# Side-chain swaps in an antibody Fv modelled against a HicB antitoxin

The starting design was an antibody Fv set across the strands and helices of a bacterial HicB family antitoxin from a type II toxin-antitoxin system. No binder here was made or assayed; structures and binding effects alike are predictions.

Target: MLTYKAMYKYFDDGIHAEVLDFPGVISCGANLDEARKMLASALVDMAETNLLHGEPLPIPDPNITDSEADLEELIII

Starting design: VH: EVQLVQSGAEVKKPGSSVKVSCKASGGSLRDHEISWVRQAPGQGLEWMGGILPIIGMTNYAQKFQGRVTITADESTSTAYMELSSLRSEDTAVYYCARGRHRLFFYLDSWGQGTLVTVSS VL: NFMLTQPHSVSESPGKTVTISCTRSSGSSWNYFYYWYQQRPGSAPTTVIYRNKYRPSGVPDRFSGSIDSSSNSASLTISGLKTEDEADYYCQSADRWTFELVFGGGTKLTVL

Predicted complex (target, then binder):
Amino acid sequence: MLTYKAMYKYFDDGIHAEVLDFPGVISCGANLDEARKMLASALVDMAETNLLHGEPLPIPDPNITDSEADLEELIII
Amino acid sequence: EVQLVQSGAEVKKPGSSVKVSCKASGGSLRDHEISWVRQAPGQGLEWMGGILPIIGMTNYAQKFQGRVTITADESTSTAYMELSSLRSEDTAVYYCARGRHRLFFYLDSWGQGTLVTVSS
Amino acid sequence: NFMLTQPHSVSESPGKTVTISCTRSSGSSWNYFYYWYQQRPGSAPTTVIYRNKYRPSGVPDRFSGSIDSSSNSASLTISGLKTEDEADYYCQSADRWTFELVFGGGTKLTVL
């Protein structure tokens, strides 16, 4: 079980979602519940692609933060 | 494997509109983005916009904002792109493309292209 | 937003190796990955590299991708060139915030 840091940024037409300590895990949603679900799916896809190709997963950084974030929370894989 | 089949070539007059269809088979469109990319004769690829059908979210390139409308009909697995106020510089091949993964930045299935010719 | 710059053309002999560059203009808005597409004349594009370095099923292992973060660039390398590799090649990334897809201008590969 690995714990990463999710961030969400609210826009007029949706929510940006990103895993800060797993670069390139980015998704979106029309609301927070959808953004969370889409981001969790993206995280699994990215991690599975790494493992399929024999690549390590990024090391979690519990202190990572982004000043652009409106919300940060833990996301577990 | 997803196969994308687009509607046939069209000839249009300036000021009119065109609506190109893109039918997917072999998979659901719901969780994947459908993007529209065009290519003018002798030119490179230009992204126009896309739709993520599961949430109904559309995203348009600024250049086309106000002229392009992208929709999807999940019951028929068909996406549509409508471009209005056509000009001669809109003459291009229009491609639809679908992301293989749930990450809509990745385009791995492309339609055959639809030639739209705008001439007076 | 940002731009992706590719050389307009490259050429090399069959059996040799070619590298096509893709340089990103400065900025922090890109989505962290590059993707590469091959387009033969009269055909739709096909994906040859995703997430910087991975090949979709069916793409020969003589195609490889790499990145250089210090120079804001990606490269597509094709070894053991074949005449069928003659095509246009596009790099692509995306804007992190607007999700706008950004294509490079394309590179025409000639195999002499």

Binder residues are marked HC (heavy chain) or LC (light chain) and numbered sequentially along each chain; unmarked residues belong to the target.

CDR-H3 lay against helix residues S41, A42 and M46, while CDR-L2 met T49, N50, H53 and E55 farther along. CDR-L1 covered the P23–G24 loop, and CDR-L3 rested on the strands around H16, where LC R96 formed salt bridges with E18 and D66.

## HC R102T/F104I and LC L101I

Once HC R102T/F104I and LC L101I were in place, the binder was predicted to bind more tightly. HC R102 had engaged only S41; the shorter threonine nestled against S41, A42 and D45 and hydrogen-bonded to D45. Neither isoleucine made steady contact, so this fit to the helix is a plausible cause, though it was not isolated. The variant became the parent sequence.

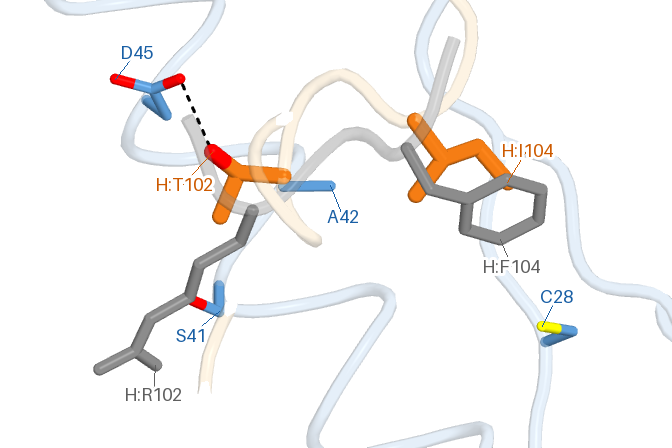
HC R102T/F104I, with old side chains gray, new ones orange, and target C28, S41, A42 and D45 blue. Throughout, dashed lines are the polar contacts of just the one model drawn; the text follows the consensus of the predictions, so the two can differ.

## HC H32Y and LC F99Y

With HC H32Y and LC F99Y, modelling suggested the binder might well bind more avidly. LC Y99 preserved ring contacts with H16 and C28 and added hydrogen bonds, unavailable to phenylalanine, to H16 and the S27 backbone. HC position 32 stayed off the target. Both swaps were carried forward.

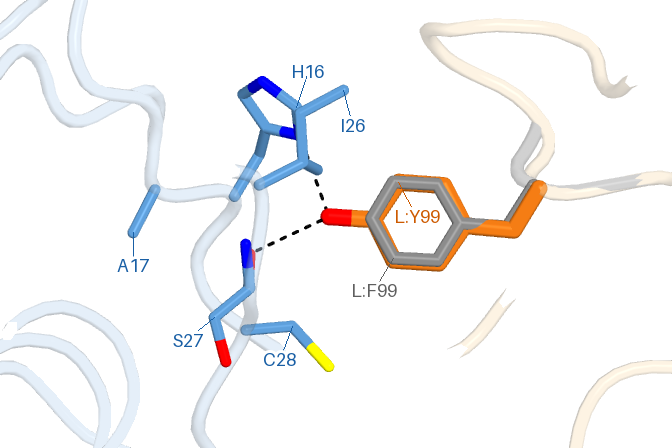
LC F99Y beside target H16, I26, S27 and C28.

## LC F33S/R51A/Y54W

Computed binding for LC F33S/R51A/Y54W was essentially unaltered. Alanine gave up the arginine's hydrogen bonds to N50 and the M46 backbone, and serine traded aromatic packing for a bond to the G24 backbone. The broader tryptophan spread onto M46 and N50, perhaps compensating. The parent sequence stayed unchanged.

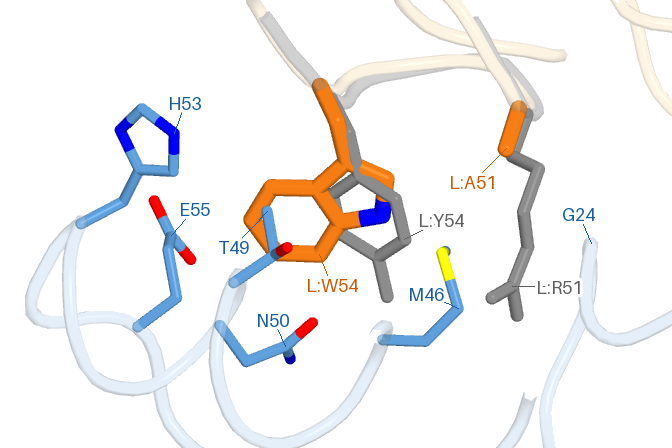
LC R51A/Y54W near target M46, N50 and H53, with the old binder overlaid on the new pose.

## HC L103K and LC W30I/W97T

HC L103K with LC W30I/W97T was predicted to make a far looser binder than the parent sequence. Charged lysine lost the leucine's hydrophobic contact with M46, and threonine could not replace LC W97 across K9, H16 and E68. LC W30 had only grazed the target, making those two losses the likelier causes. The swaps were dropped.

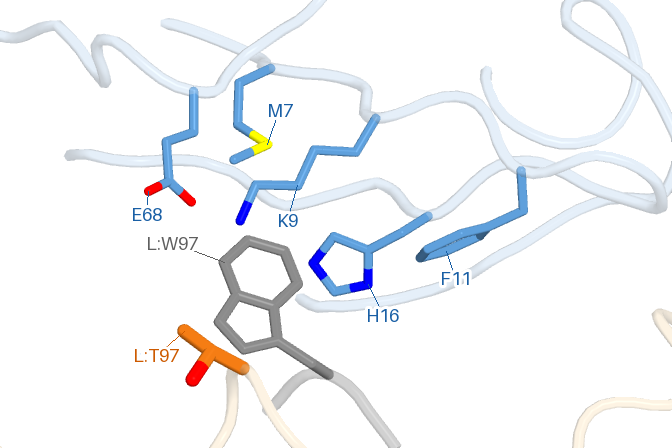
LC W97T beside target K9, F11, H16 and E68.

## HC I55L/T102S

Once HC I55L/T102S was introduced, the modelled binder bound about as before. Leucine in CDR-H2 picked up M38 as HC I54 let it go. Serine lost S41 but kept the hydrogen bond to D45, suggesting that the hydroxyl mattered more than threonine's methyl group. Neither swap was kept.

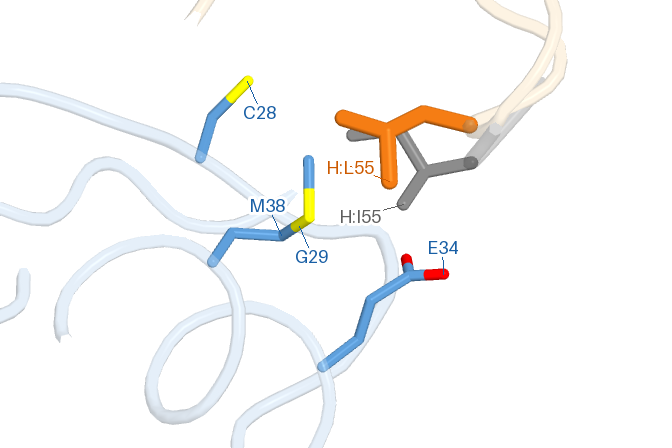
HC I55L beside target C28, E34 and M38.

## HC T102S/D108E and LC W30G

With HC T102S/D108E and LC W30G, the binder was expected to bind less avidly, and the variant was set aside. The contacts offered little explanation: serine still bonded to D45, HC position 108 made no steady contact, and LC W30 had merely brushed L20 and P23. Glycine may have made CDR-L1 too flexible.

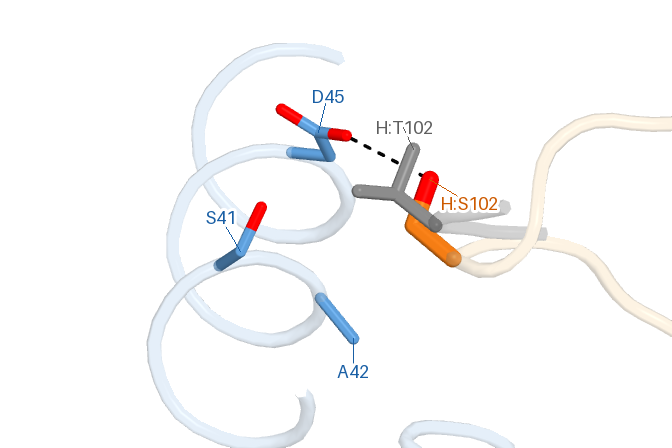
HC T102S beside target S41, A42 and D45.

## HC I55Y/M57T and LC Y99Q

Computed binding for HC I55Y/M57T with LC Y99Q was weaker. Both CDR-H2 positions lost their packing against C28. Glutamine retained the S27 backbone bond but left H16. Thinner coverage of the strands may explain the result, and none of the swaps was retained.

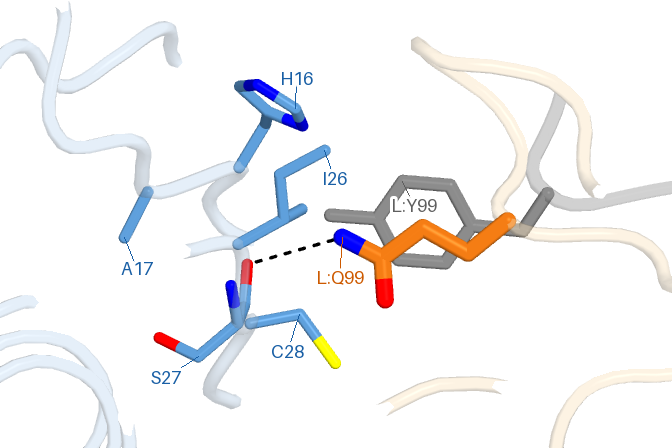
LC Y99Q beside target H16, I26, S27 and C28.

## HC T102H and LC K53Y

HC T102H with LC K53Y gave a far looser binder in the prediction and was discarded. Histidine lay against D45 without hydrogen-bonding to it, while tyrosine abolished the lysine's salt bridge to E55. Two target carboxylates thus lost polar partners together, which probably accounted for the decline.

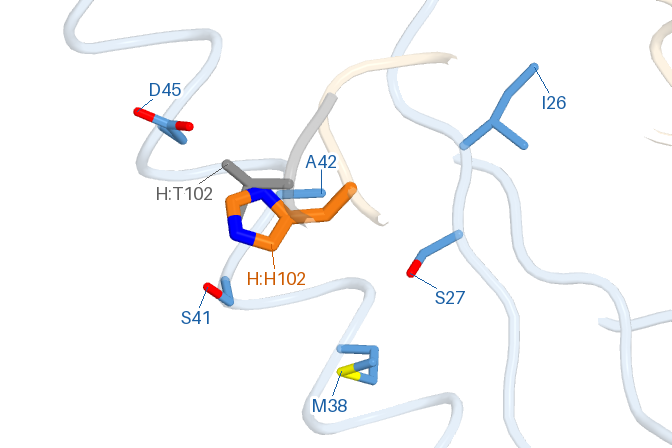
HC T102H beside target S41, A42 and D45.

## LC W30R/K53H/Y99L

Once LC W30R/K53H/Y99L was installed, predicted binding remained much as before. Histidine replaced the E55 salt bridge with a hydrogen bond, LC Y54 added another, and arginine stayed peripheral. Leucine surrendered both hydrogen bonds of LC Y99, a loss apparently tolerable or offset here. The parent sequence stood.

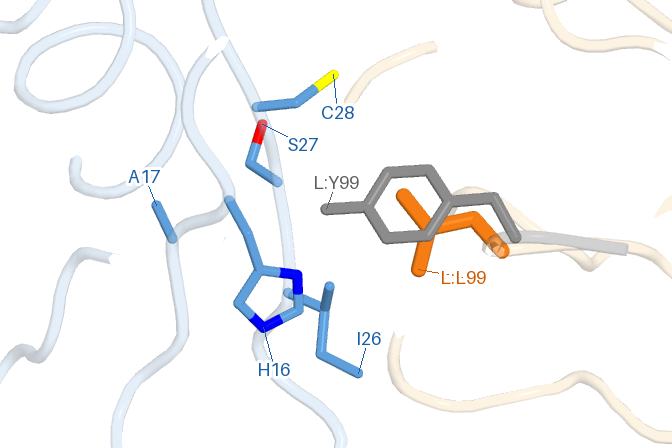
LC Y99L beside target H16, I26 and S27.

## LC N31L/Y50H/K53N

With LC N31L/Y50H/K53N, modelling indicated that the binder might well bind less avidly. LC positions 31 and 50 only skimmed the target before and after. The clearest change was that short, neutral asparagine no longer engaged E55. These swaps went no further.

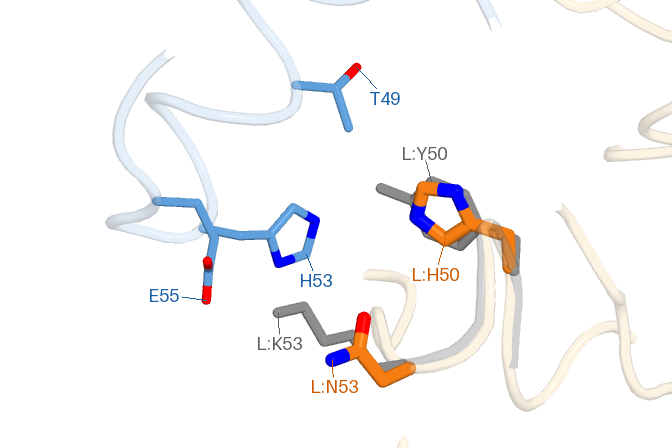
LC Y50H/K53N beside target T49, H53 and E55.

## HC I55V/T102F and LC Y99Q

For HC I55V/T102F with LC Y99Q, the computed result was weaker binding, and the variant was dropped. Phenylalanine reached M38 but had no hydroxyl for D45, and the smaller valine lost C28. Glutamine reproduced both tyrosine hydrogen bonds without the ring's packing, so those bonds seemed insufficient to sustain this combination.

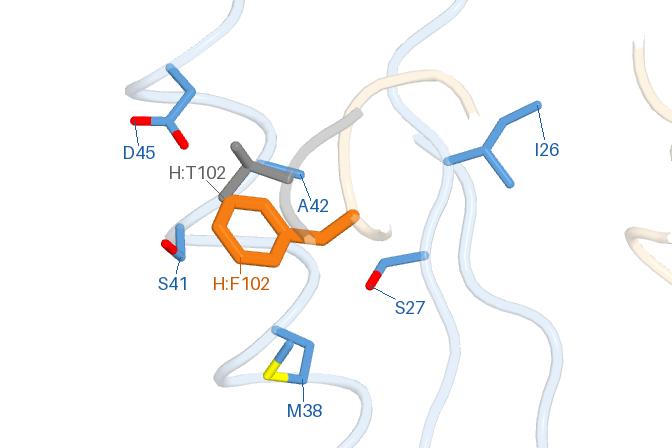
HC T102F beside target M38, S41, A42 and D45.

## HC E33S/M57I and LC F33W

HC E33S/M57I with LC F33W was predicted to make a tighter binder than the parent sequence. Tryptophan's larger ring kept G24 and M46 and added P23, while neighbouring LC Y32 regained P23 and G24. HC I57 made lighter contact than methionine had, and HC position 33 made no steady contact. Fuller coverage of the target loop may have helped, although removing a negative charge opposite an acidic target could also have contributed. All three swaps were carried forward.

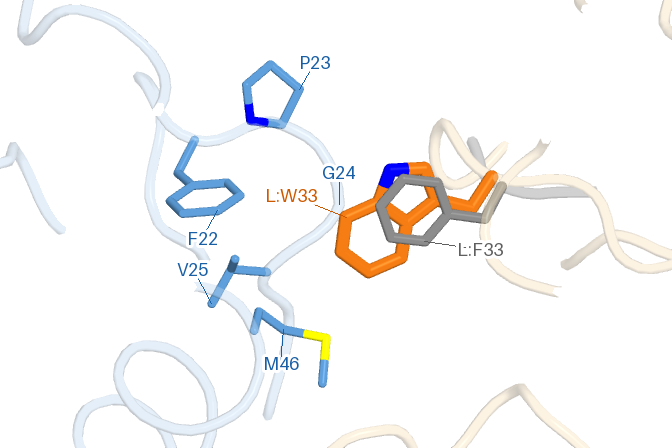
LC F33W beside target P23, G24 and M46.

## LC K53N/Y54N/Y99T

Once LC K53N/Y54N/Y99T was in place, the binder was predicted to bind far more loosely and was discarded. The original side chains had held T49, H53 and E55 on one side and H16, S27 and C28 on the other. The variant could not be placed reliably on the target, leaving its contacts unknown.

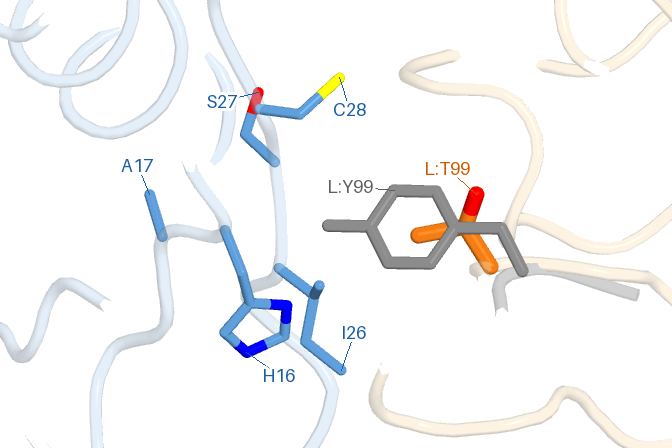
LC Y99T with target H16, S27 and C28.

## HC T102S and LC W33F/Y99L

With HC T102S and LC W33F/Y99L, the binder was expected to bind far less avidly. Serine kept its D45 bond, but phenylalanine lost P23 and leucine retained only C28. The serine and leucine had each appeared in a neutral round, so the smaller ring at LC position 33, or the accumulated losses, may have been responsible. The parent sequence was retained.

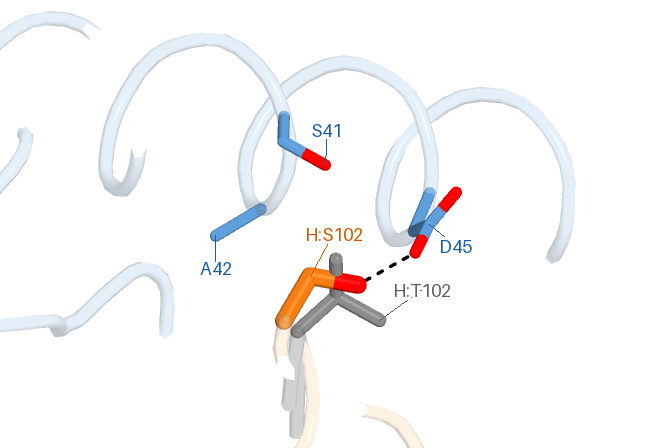
HC T102S with target S41, A42 and D45.

## HC I54A/H101L and LC Y32F

Computed binding for HC I54A/H101L with LC Y32F was far weaker. Alanine no longer reached M38, though HC L101 still did. Without its hydroxyl, the ring at LC position 32 moved from P23 and G24 to I26. Either loss could have mattered, and the swaps were abandoned.

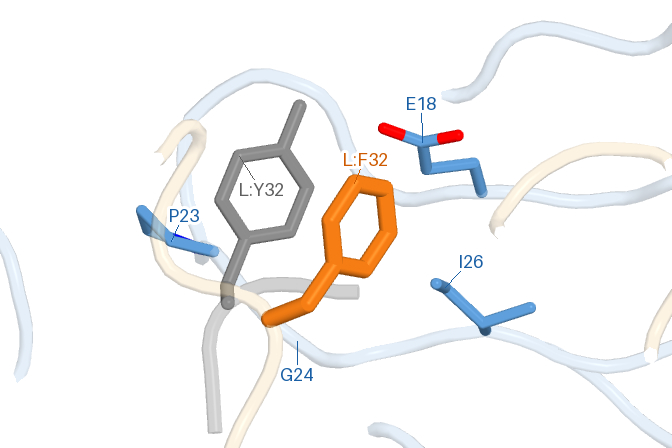
LC Y32F beside target E18, P23, G24 and I26.

## LC Y50I/Y54H

LC Y50I/Y54H made a far looser binder in the prediction and was not kept. Isoleucine lost the framework tyrosine's packing on T49 and its hydrogen bond to H53. Histidine held H53 but released T49 and E55, and LC R51 also lost both hydrogen bonds. Together, the tyrosines appeared to brace CDR-L2 against the helix.

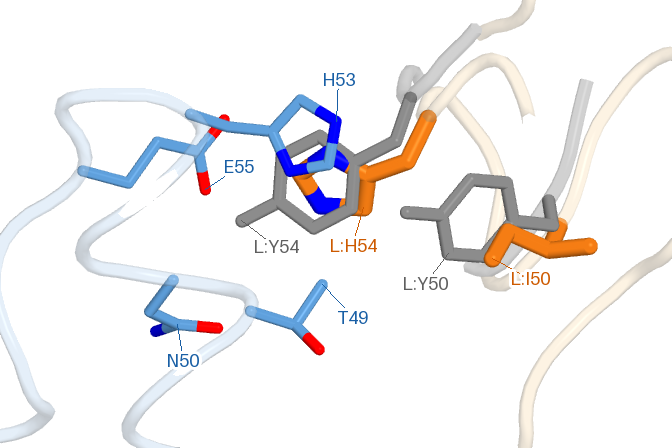
LC Y50I/Y54H beside target T49, N50, H53 and E55.

## The resulting design and the target's preferences

The best design combined HC H32Y/E33S/M57I/R102T/F104I with LC F33W/F99Y/L101I. It was predicted to bind far better than the start, through a confidently modelled interface.

Final design: VH: EVQLVQSGAEVKKPGSSVKVSCKASGGSLRDYSISWVRQAPGQGLEWMGGILPIIGITNYAQKFQGRVTITADESTSTAYMELSSLRSEDTAVYYCARGRHTLIFYLDSWGQGTLVTVSS VL: NFMLTQPHSVSESPGKTVTISCTRSSGSSWNYWYYWYQQRPGSAPTTVIYRNKYRPSGVPDRFSGSIDSSSNSASLTISGLKTEDEADYYCQSADRWTYEIVFGGGTKLTVL

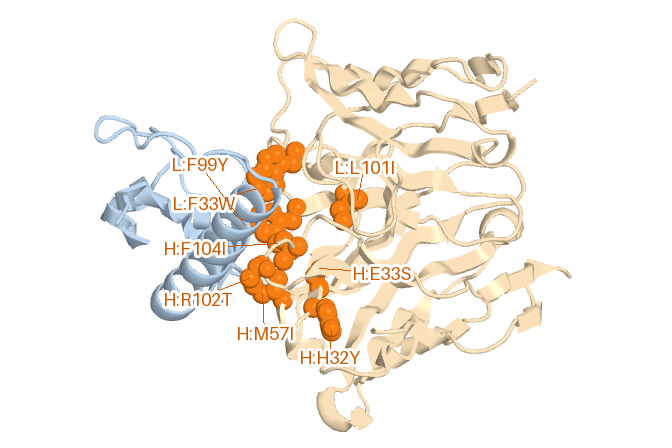
The final complex, with the target pale blue, the binder pale orange and the changed side chains as orange spheres.

The predictions favored polar partners for the target's acids: a small hydroxyl residue at HC 102 and arginine at HC 100 for D45, arginine at LC 96 for E18 and D66, and lysine, or possibly histidine, at LC 53 for E55. They favored aromatic surfaces across the light chain, with LC Y32 and LC W33 over P23 and G24, LC Y50 and LC Y54 along the helix, and LC W97 and LC Y99 on the strands. Hydrophobic HC I54, HC I55 and HC L103 covered M38 and M46.

Because swaps always came in groups, individual preferences remain inferences. The predictions disfavored combinations that put bulky residues at HC 102, placed a charge at HC 103, left E55 without its partner at LC 53, or stripped several aromatic contacts at once.